# Substitutions in a minibinder against a speckle-type POZ protein

The target was speckle-type POZ protein B-like from Uloborus diversus, possibly a single domain of it.

Target sequence: MFVSNLKENQENVVDLIDMDSTVAKAMLLYIYTREVDALSPEKTLELYVAADRYMLTELKEECRQYLSENMSSENVGEVFEIAELHSDDVLLKAAKNFFARNVKSILESEAWKEYSAQKPSPSVELLSYAIASNDLFCLK

Starting binder: NEQRRERAARMAARQREVLAAQAAAGDGAEERLAVLALQMTMDILSFLDEMEEGDEDDEEEQQMIRDLRREMQRLRRQR

Predicted starting complex, target first:
């Protein structure tokens, strides 16, 4: 137990040291009080990743709900990537549906222009989903 | 109807290119996906603009008709 956990504890300590202080404080607040702090969407995504890593299932679910309700053209790509990486089907579907429902405004945004240039694989996945979701684009 | 089939065929071709690029290994895959993302973005925006042109064309057509009526009235006064 301690030998295998010692290595993991060293890695976890390094991750906490490198973690944004606001996110680390929010995670520690949850661990000790079970209270969930209100954060920006960007910090909430970081907290989601931390909650998953430390197996804080309830905190992860709170972050998932917040992210699903607070998506924008600025963050949908990152939310999609994180949901895919963590095999979170609920958040993944939320990101894909948000993208498809808002495709014109997202594709016209500067955020999308920058994102698609830097992240081509998730970009084509989102674009493919939007095409498949819109009857006007499909042959059926 | 013909425009719709042509757009759908173009989108289907893009999807096949994506699947081929995602299956490919090597350094060129990322660059090919980036080009495809740009192409798909431009295709979707162009298609959506064509759909909106139906409504915008109506407004532009109505504005052109109003302008023509105004010009015809001006010419009548000069007679």
């Amino acid at each position: 137990m301690f030998v295998s956990n010692l290595k993991e504890n060293q890695e976890n300590v390094v991750d906490l040291i490198d973690m944004d202080s606001t996110v680390a404080k929010a995670m520690l607040l949850y661990i000790y009080t079970r209270e969930v702090d209100a954060l920006s969407p960007e910090k909430t995504l970081e907290l989601y990743v931390a909650a998953d890593r430390y197996m804080l299932t309830e905190l992860k679910e709170e972050c998932r709900q917040y992210l699903s309700e607070n998506m924008s053209s600025e963050n949908v790509g990152e939310v999609f990537e994180i949901a895919e990486l963590h095999s979170d089907d609920v958040l993944l579907k939320a990101a894909k549906n948000f993208f498809a429902r808002n495709v014109k405004s997202i594709l016209e945004s500067e955020a999308w222009k920058e994102y698609s240039a830097q992240k081509p694989s998730p970009s084509v996945e989102l674009l493919s989903y939007a095409i498949a979701s819109n009857d006007l684009f499909c042959l059926k | 109807n013909e425009q719709r089939r042509e757009r759908a065929a173009r989108m289907a071709a893009r999807q096949r290119e994506v699947l081929a690029a995602q299956a490919a290994a090597g350094d060129g895959a990322e660059e090919r996906l980036a080009v495809l993302a740009l192409q798909m973005t431009m295709d979707i925006l162009s298609f959506l603009d064509e759909m909106e042109e139906g409504d915008e064309d109506d407004e532009e057509e109505q504005q052109m008709i109003r302008d023509l009526r105004r010009e015809m009235q001006r010419l009548r006064r000069q007679r």

All structures and binding changes here are a model's predictions for each variant, not measurements.

## Trial 1: R5I, Q22Y, M40T

Together, these binder substitutions were predicted to reduce affinity. Shortening M40 in helix 2 removed its packing against target L127. The binder shifted pose, and Y22 met target L28, whereas Q22 had grazed V124 and E125. Position 5 made no lasting contact either way. The starting design remained the baseline.

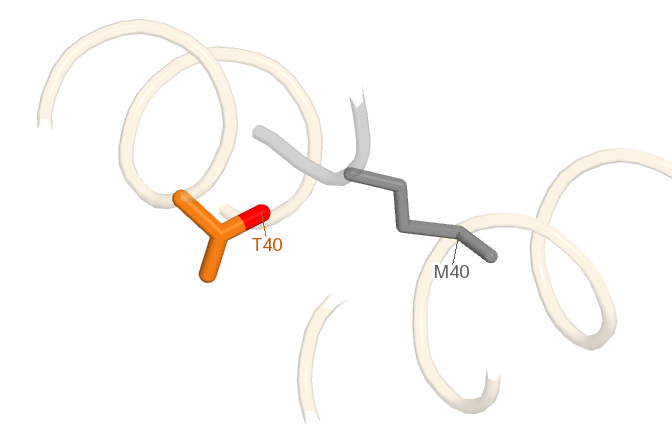
M40T, with the old binder laid onto the new pose and no target residue near enough to draw; close-ups show old side chains gray, new ones orange and target residues blue. In every panel, a dashed line is a polar contact in that particular model; the text goes by what most predictions agree on, which may be fewer bonds.

## Trial 2: I44L, L48I, M51I

This variant was predicted to bind much more tightly and became the baseline. Along helix 2, position 44 kept target L107 and I131 while trading F137 for V103. Position 48 kept K104 and exchanged F137 for V103 and L136, and position 51 moved from L136 to L139. In helix 3, R69 gained a hydrogen bond to target N134, and M72 packed against A132. All three side chains stayed hydrophobic, suggesting a better fit of shape, though none could be credited individually.

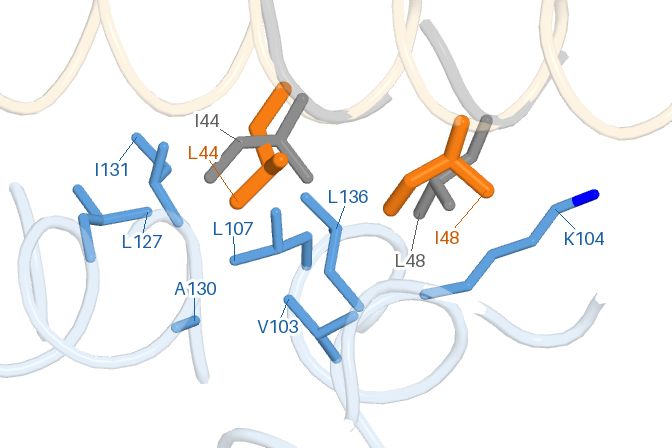
I44L and L48I with target V103, K104, L107, I131 and L136.

## Trial 3: T41I

T41I was predicted to be strongly deleterious. In helix 2, threonine had packed against target L107 and hydrogen-bonded to W112. Isoleucine is larger and lacks the hydroxyl, which may explain why the model could no longer place the binder reliably.

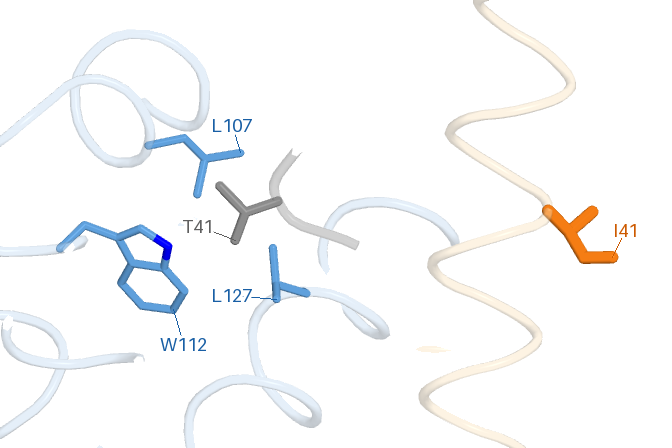
T41I laid onto the earlier pose, beside target L107, W112 and L127.

## Trial 4: R4A, Q15M, Q73R

By the model, this combination was far less likely to bind. In the baseline, R4 had no persistent contact, Q15 in helix 1 hydrogen-bonded to target S128, and Q73 in helix 3 to the backbone of A132. The variant's placement was too uncertain to trace the loss to one substitution.

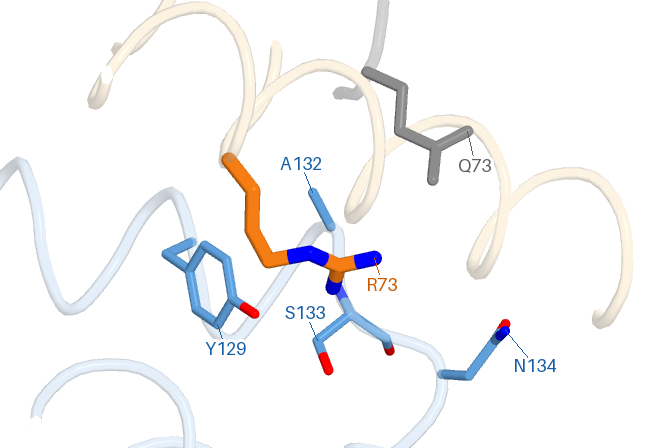
Q73R laid onto the earlier pose, near target Y129, A132, S133 and N134.

## Trial 5: V18W, I51V, M72E

These substitutions were predicted to destabilize the complex greatly. M72 had lain against target S128, I131 and A132; glutamate, whose charge is costly to bury, lost that packing. The shorter V51 only brushed L139. W18 kept target V124 and added E125, but the hydrogen bonds from binder Q15 and Q73 disappeared.

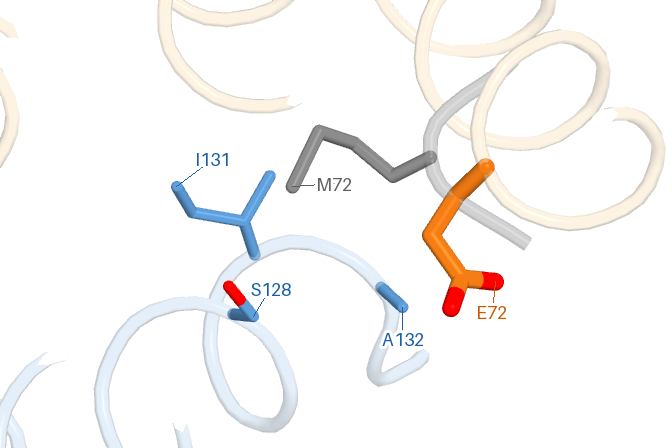
M72E beside target S128, I131 and A132.

## Trial 6: Q15F

A large drop in affinity was expected from Q15F alone. Glutamine's amide had hydrogen-bonded to target S128, which a bulky phenyl ring cannot reproduce, and no dependable binding arrangement emerged. Losing that bond could also have contributed in trial 4.

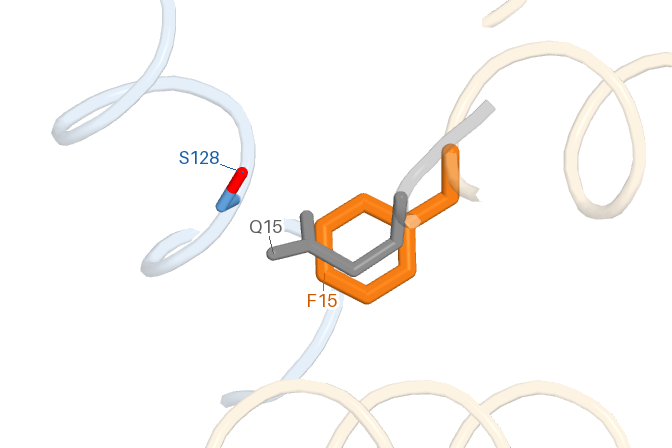
Q15F beside target S128.

## Trial 7: Q73R

On its own, Q73R was predicted to enhance affinity, and it joined the baseline. Arginine kept the hydrogen bond to the backbone of target A132 and added one to N134, probably through its longer reach and extra donor groups. Binder R76 also gained a hydrogen bond to S128. The predicted loss in trial 4 therefore likely came from the accompanying substitutions.

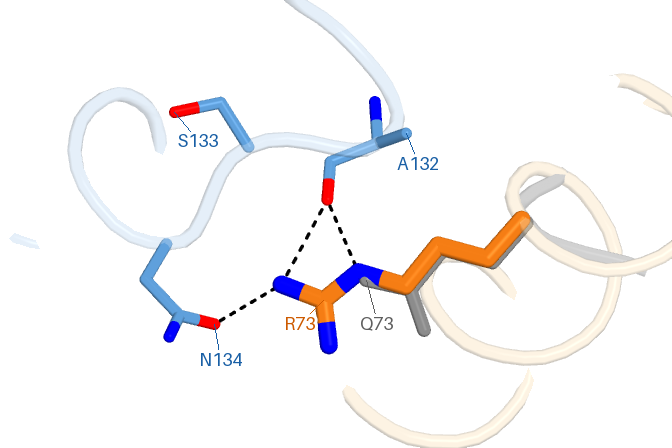
Q73R with target A132, S133 and N134.

## Trial 8: R73E

Reversing the charge with R73E gave much weaker predicted binding. The hydrogen bonds to target A132 and N134 vanished, binder R69 lost its hold on both, and L68 left I131. Glutamine and arginine can donate a hydrogen bond to a backbone carbonyl, but charged glutamate cannot, which would account for all three residues tried here.

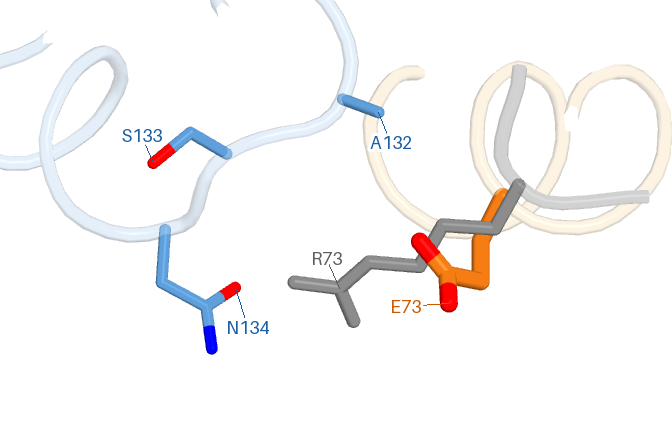
R73E with target A132, S133 and N134.

## Trial 9: Q15A, E30N, M40L

This trio was predicted to be highly deleterious. A15 could not hydrogen-bond to target S128, and N30 scarcely reached P120, against which E30 had packed. L40 kept L127 and met I131, but lost methionine's contacts with V124 and S128. New packing by binder I48 and E52 apparently did not compensate.

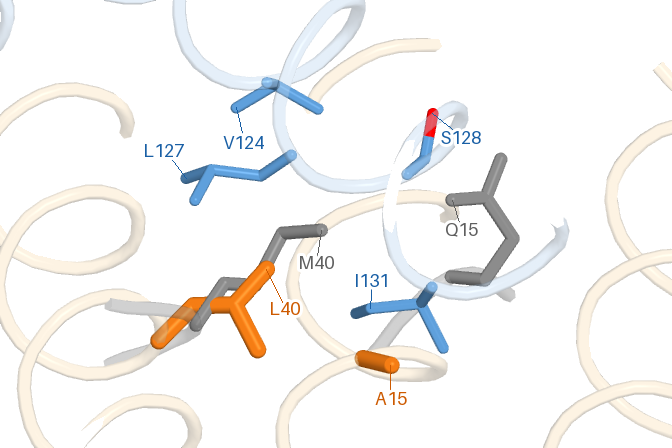
M40L and Q15A with target V124, L127, S128 and I131.

## Trial 10: N1S, M11V, Q15M

The model made this variant much less likely to bind. Position 1 stayed out of the interface, and V11 still packed against target I131, as M11 had. M15 touched S128 without the hydrogen bond, while binder M40, L44 and M72 each lost some packing. This again suggested that position 15 needed a polar group, although Q15M was not isolated.

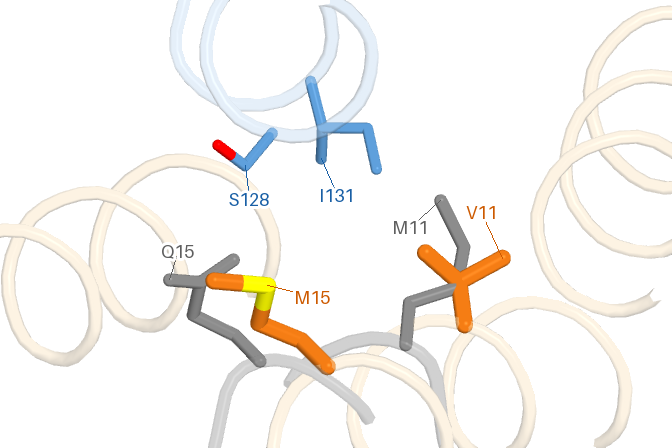
M11V and Q15M with target S128 and I131.

## Trial 11: A12I, Q15F, E30Q

The resulting binder was predicted to bind far more weakly. A12 had made no regular target contact, Q15 had bonded to S128, and E30 had rested against P120. The variant could not be positioned with confidence. Since Q15F had done similar harm alone, little could be learned about the other two.

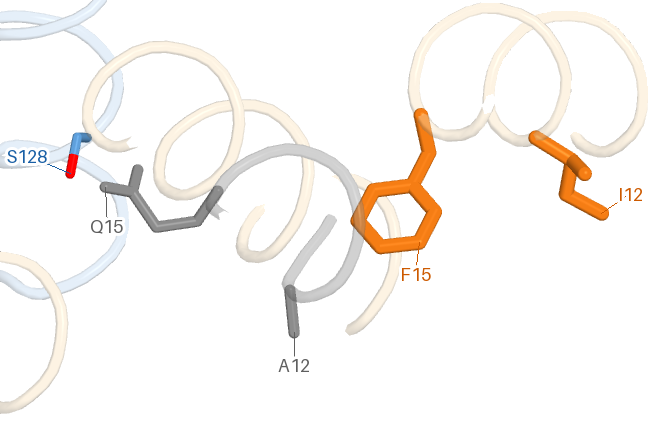
Q15F and A12I laid onto the earlier pose, near target S128.

## Trial 12: M11V, M42Q, R76I

Affinity was expected to fall with these substitutions. In helix 3, R76 had formed a salt bridge with target E125, hydrogen-bonded to S128 and packed against S128 and Y129. Isoleucine kept only the S128 packing. Those losses plausibly outweighed both the removal of a positive charge near target K96 and a new salt bridge from binder E61 to K140. V11 retained I131, and position 42 remained uninvolved.

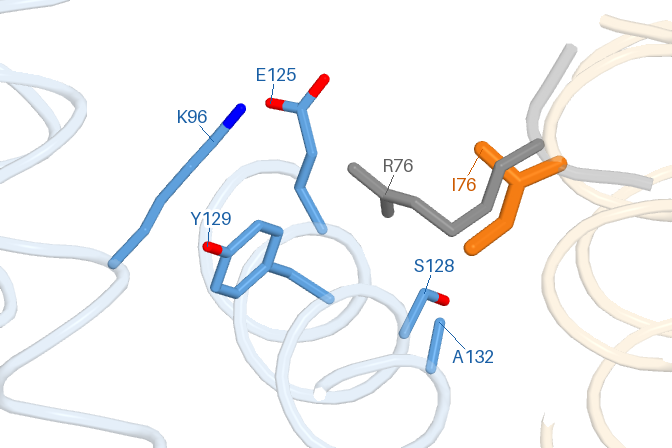
R76I with target K96, E125, S128, Y129 and A132.

## Trial 13: L33Y, L44S, L45W

Replacing these helix 2 leucines was predicted to destabilize the complex severely. L33 had covered target P120, S121 and V124; L44 had met V103, L107, I131 and L136; and L45 had lain along K104, L107 and E108. Serine may have left a cavity and the aromatics may have crowded the surface, but the modelled complex was too uncertain to tell.

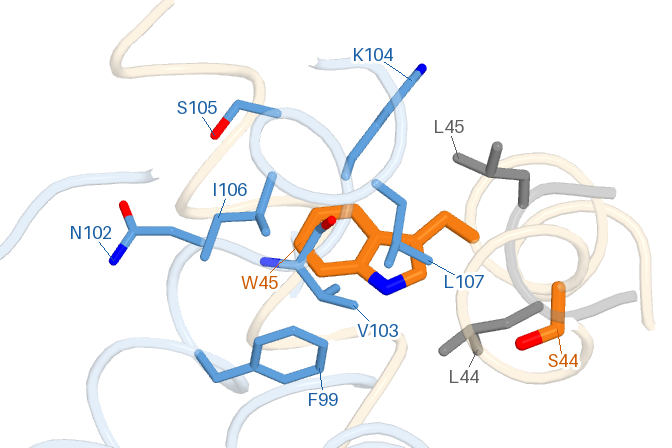
L44S and L45W laid onto the earlier pose, near target V103, K104 and L107.

## Trial 14: E52R, E56P, R69M

These changes sharply lowered the modelled likelihood of binding. E52R put a positive charge where a salt bridge to target K104 had been, and R69M removed the group that hydrogen-bonded to N134. E56, in a loop, had only skimmed K140. Lost polar pairing was a plausible cause, though there was no trustworthy structure to confirm it.

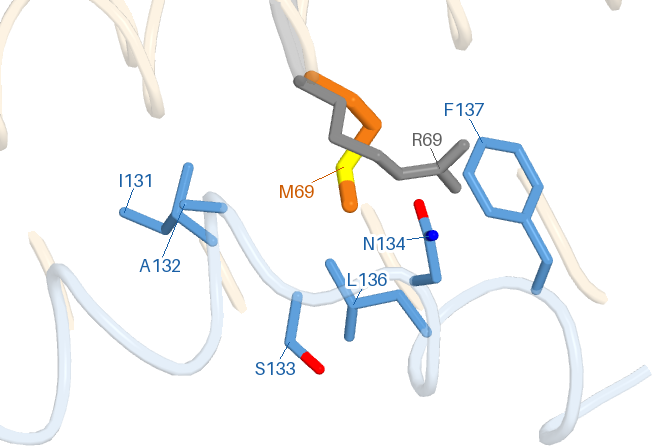
R69M with target I131, A132, N134 and F137.

## Trial 15: M40L

M40L alone was expected to reduce affinity substantially. Methionine had spanned target V124, L127 and S128, whereas leucine reached only L127, and binder R76 lost its hydrogen bond to S128. Hydrophobicity was apparently not enough: the long, unbranched chain seemed to matter, consistent with trials 1 and 9.

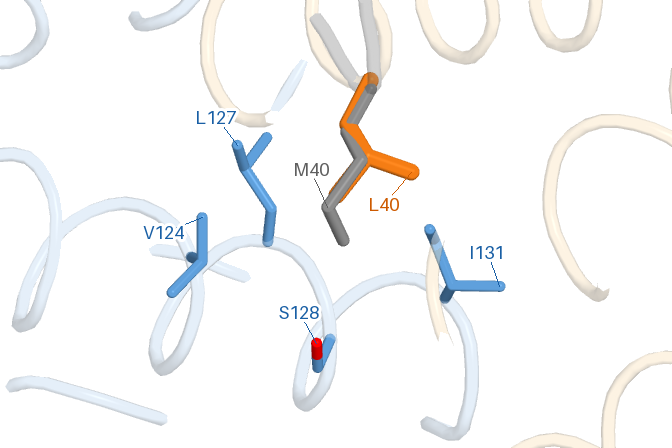
M40L with target V124, L127, S128 and I131.

## Trial 16: T41E, L68T, R76Y

Much weaker binding was predicted for this set. E41 kept threonine's contacts with target L107 and W112, adding L127 and a hydrogen bond to S116, so its contacts did not explain the drop. Helix 3 offered a likelier cause. T68 lost target I131, Y76 packed against S128 and I131 without arginine's polar bonds, and binder M72 left S128 and A132.

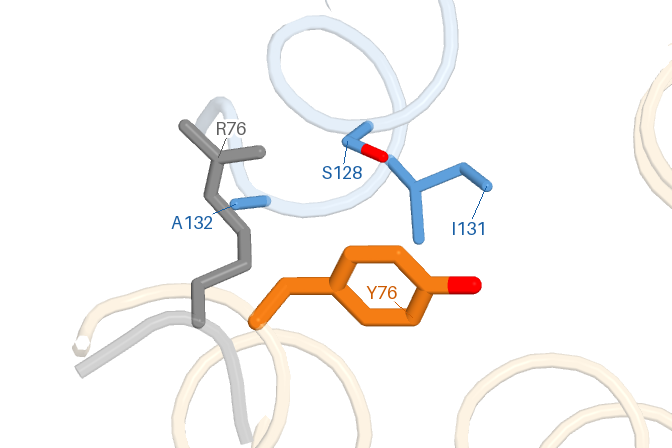
R76Y with target S128, I131 and A132, the old binder laid onto the new pose.

## Trial 17: M40G, E52R, R79K

The complex was predicted to be far less stable, and its geometry was uncertain. Glycine removed the side chain spanning target V124, L127 and S128, and it also tends to weaken helices. E52R again removed the acidic partner of K104. Terminal R79 had paired with target E125, which lysine could in principle still do.

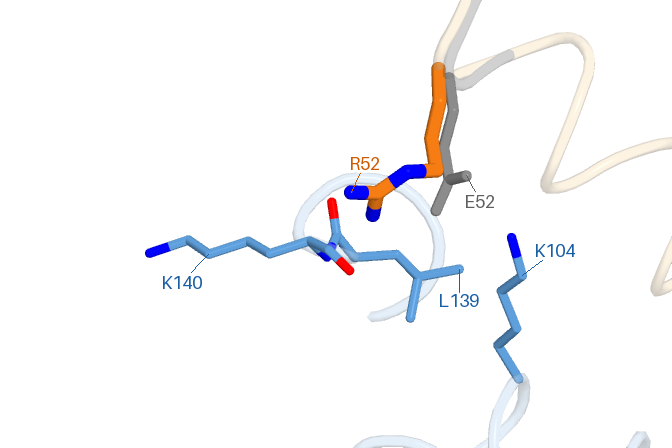
E52R near target K104, L139 and K140.

## Trial 18: V18I

V18I was predicted to be markedly deleterious. In helix 1, valine had packed against target V124; with isoleucine, the model found no convincing placement. Tight space was one possibility, but the much larger W18 had kept that contact in trial 5, so the size of this effect remained unexplained.

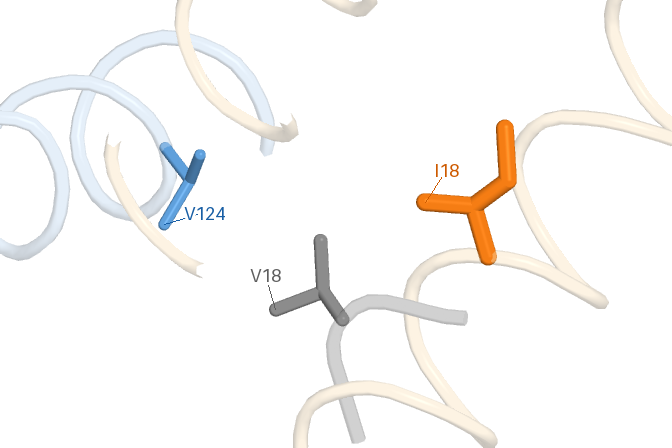
V18I laid onto the earlier pose, beside target V124.

## What the predictions favored

The best design came from trial 7 and carried I44L, L48I, M51I and Q73R. It had a confidently modelled interface and was predicted to bind much more tightly than the starting binder.

Final binder: NEQRRERAARMAARQREVLAAQAAAGDGAEERLAVLALQMTMDLLSFIDEIEEGDEDDEEEQQMIRDLRREMRRLRRQR

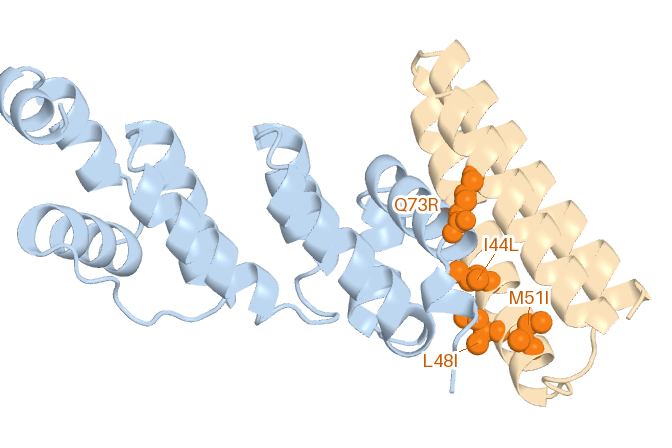
The final complex, with the target pale blue, the binder pale orange and the side chains that differ from the start as orange spheres.

The predictions favored a closely fitted hydrophobic core along binder helix 2. L44, L45, F47 and I48 covered the target patch of V103, L107, I131, L136, F137 and L139, while L33 lay against P120 and V124. Position 40 favored methionine over leucine, position 41 threonine, bonded to target W112, over isoleucine, and position 18 valine over isoleucine.

Around this core, the model favored hydrogen-bonding side chains: binder Q15 for target S128, and R69 and R73 for the A132 to N134 stretch, with M72 packing alongside. Charges were complementary, with binder D49 and E52 facing target K104, and R76 and R79 facing E125.

The clearest things to avoid were an acid at 73, phenylalanine at 15, and even seemingly conservative swaps at 18, 40 and 41. Combined substitutions argued, less directly, against a positive charge at 52, a small polar residue at 44, an acid at 72, and giving up arginine at 69 or 76.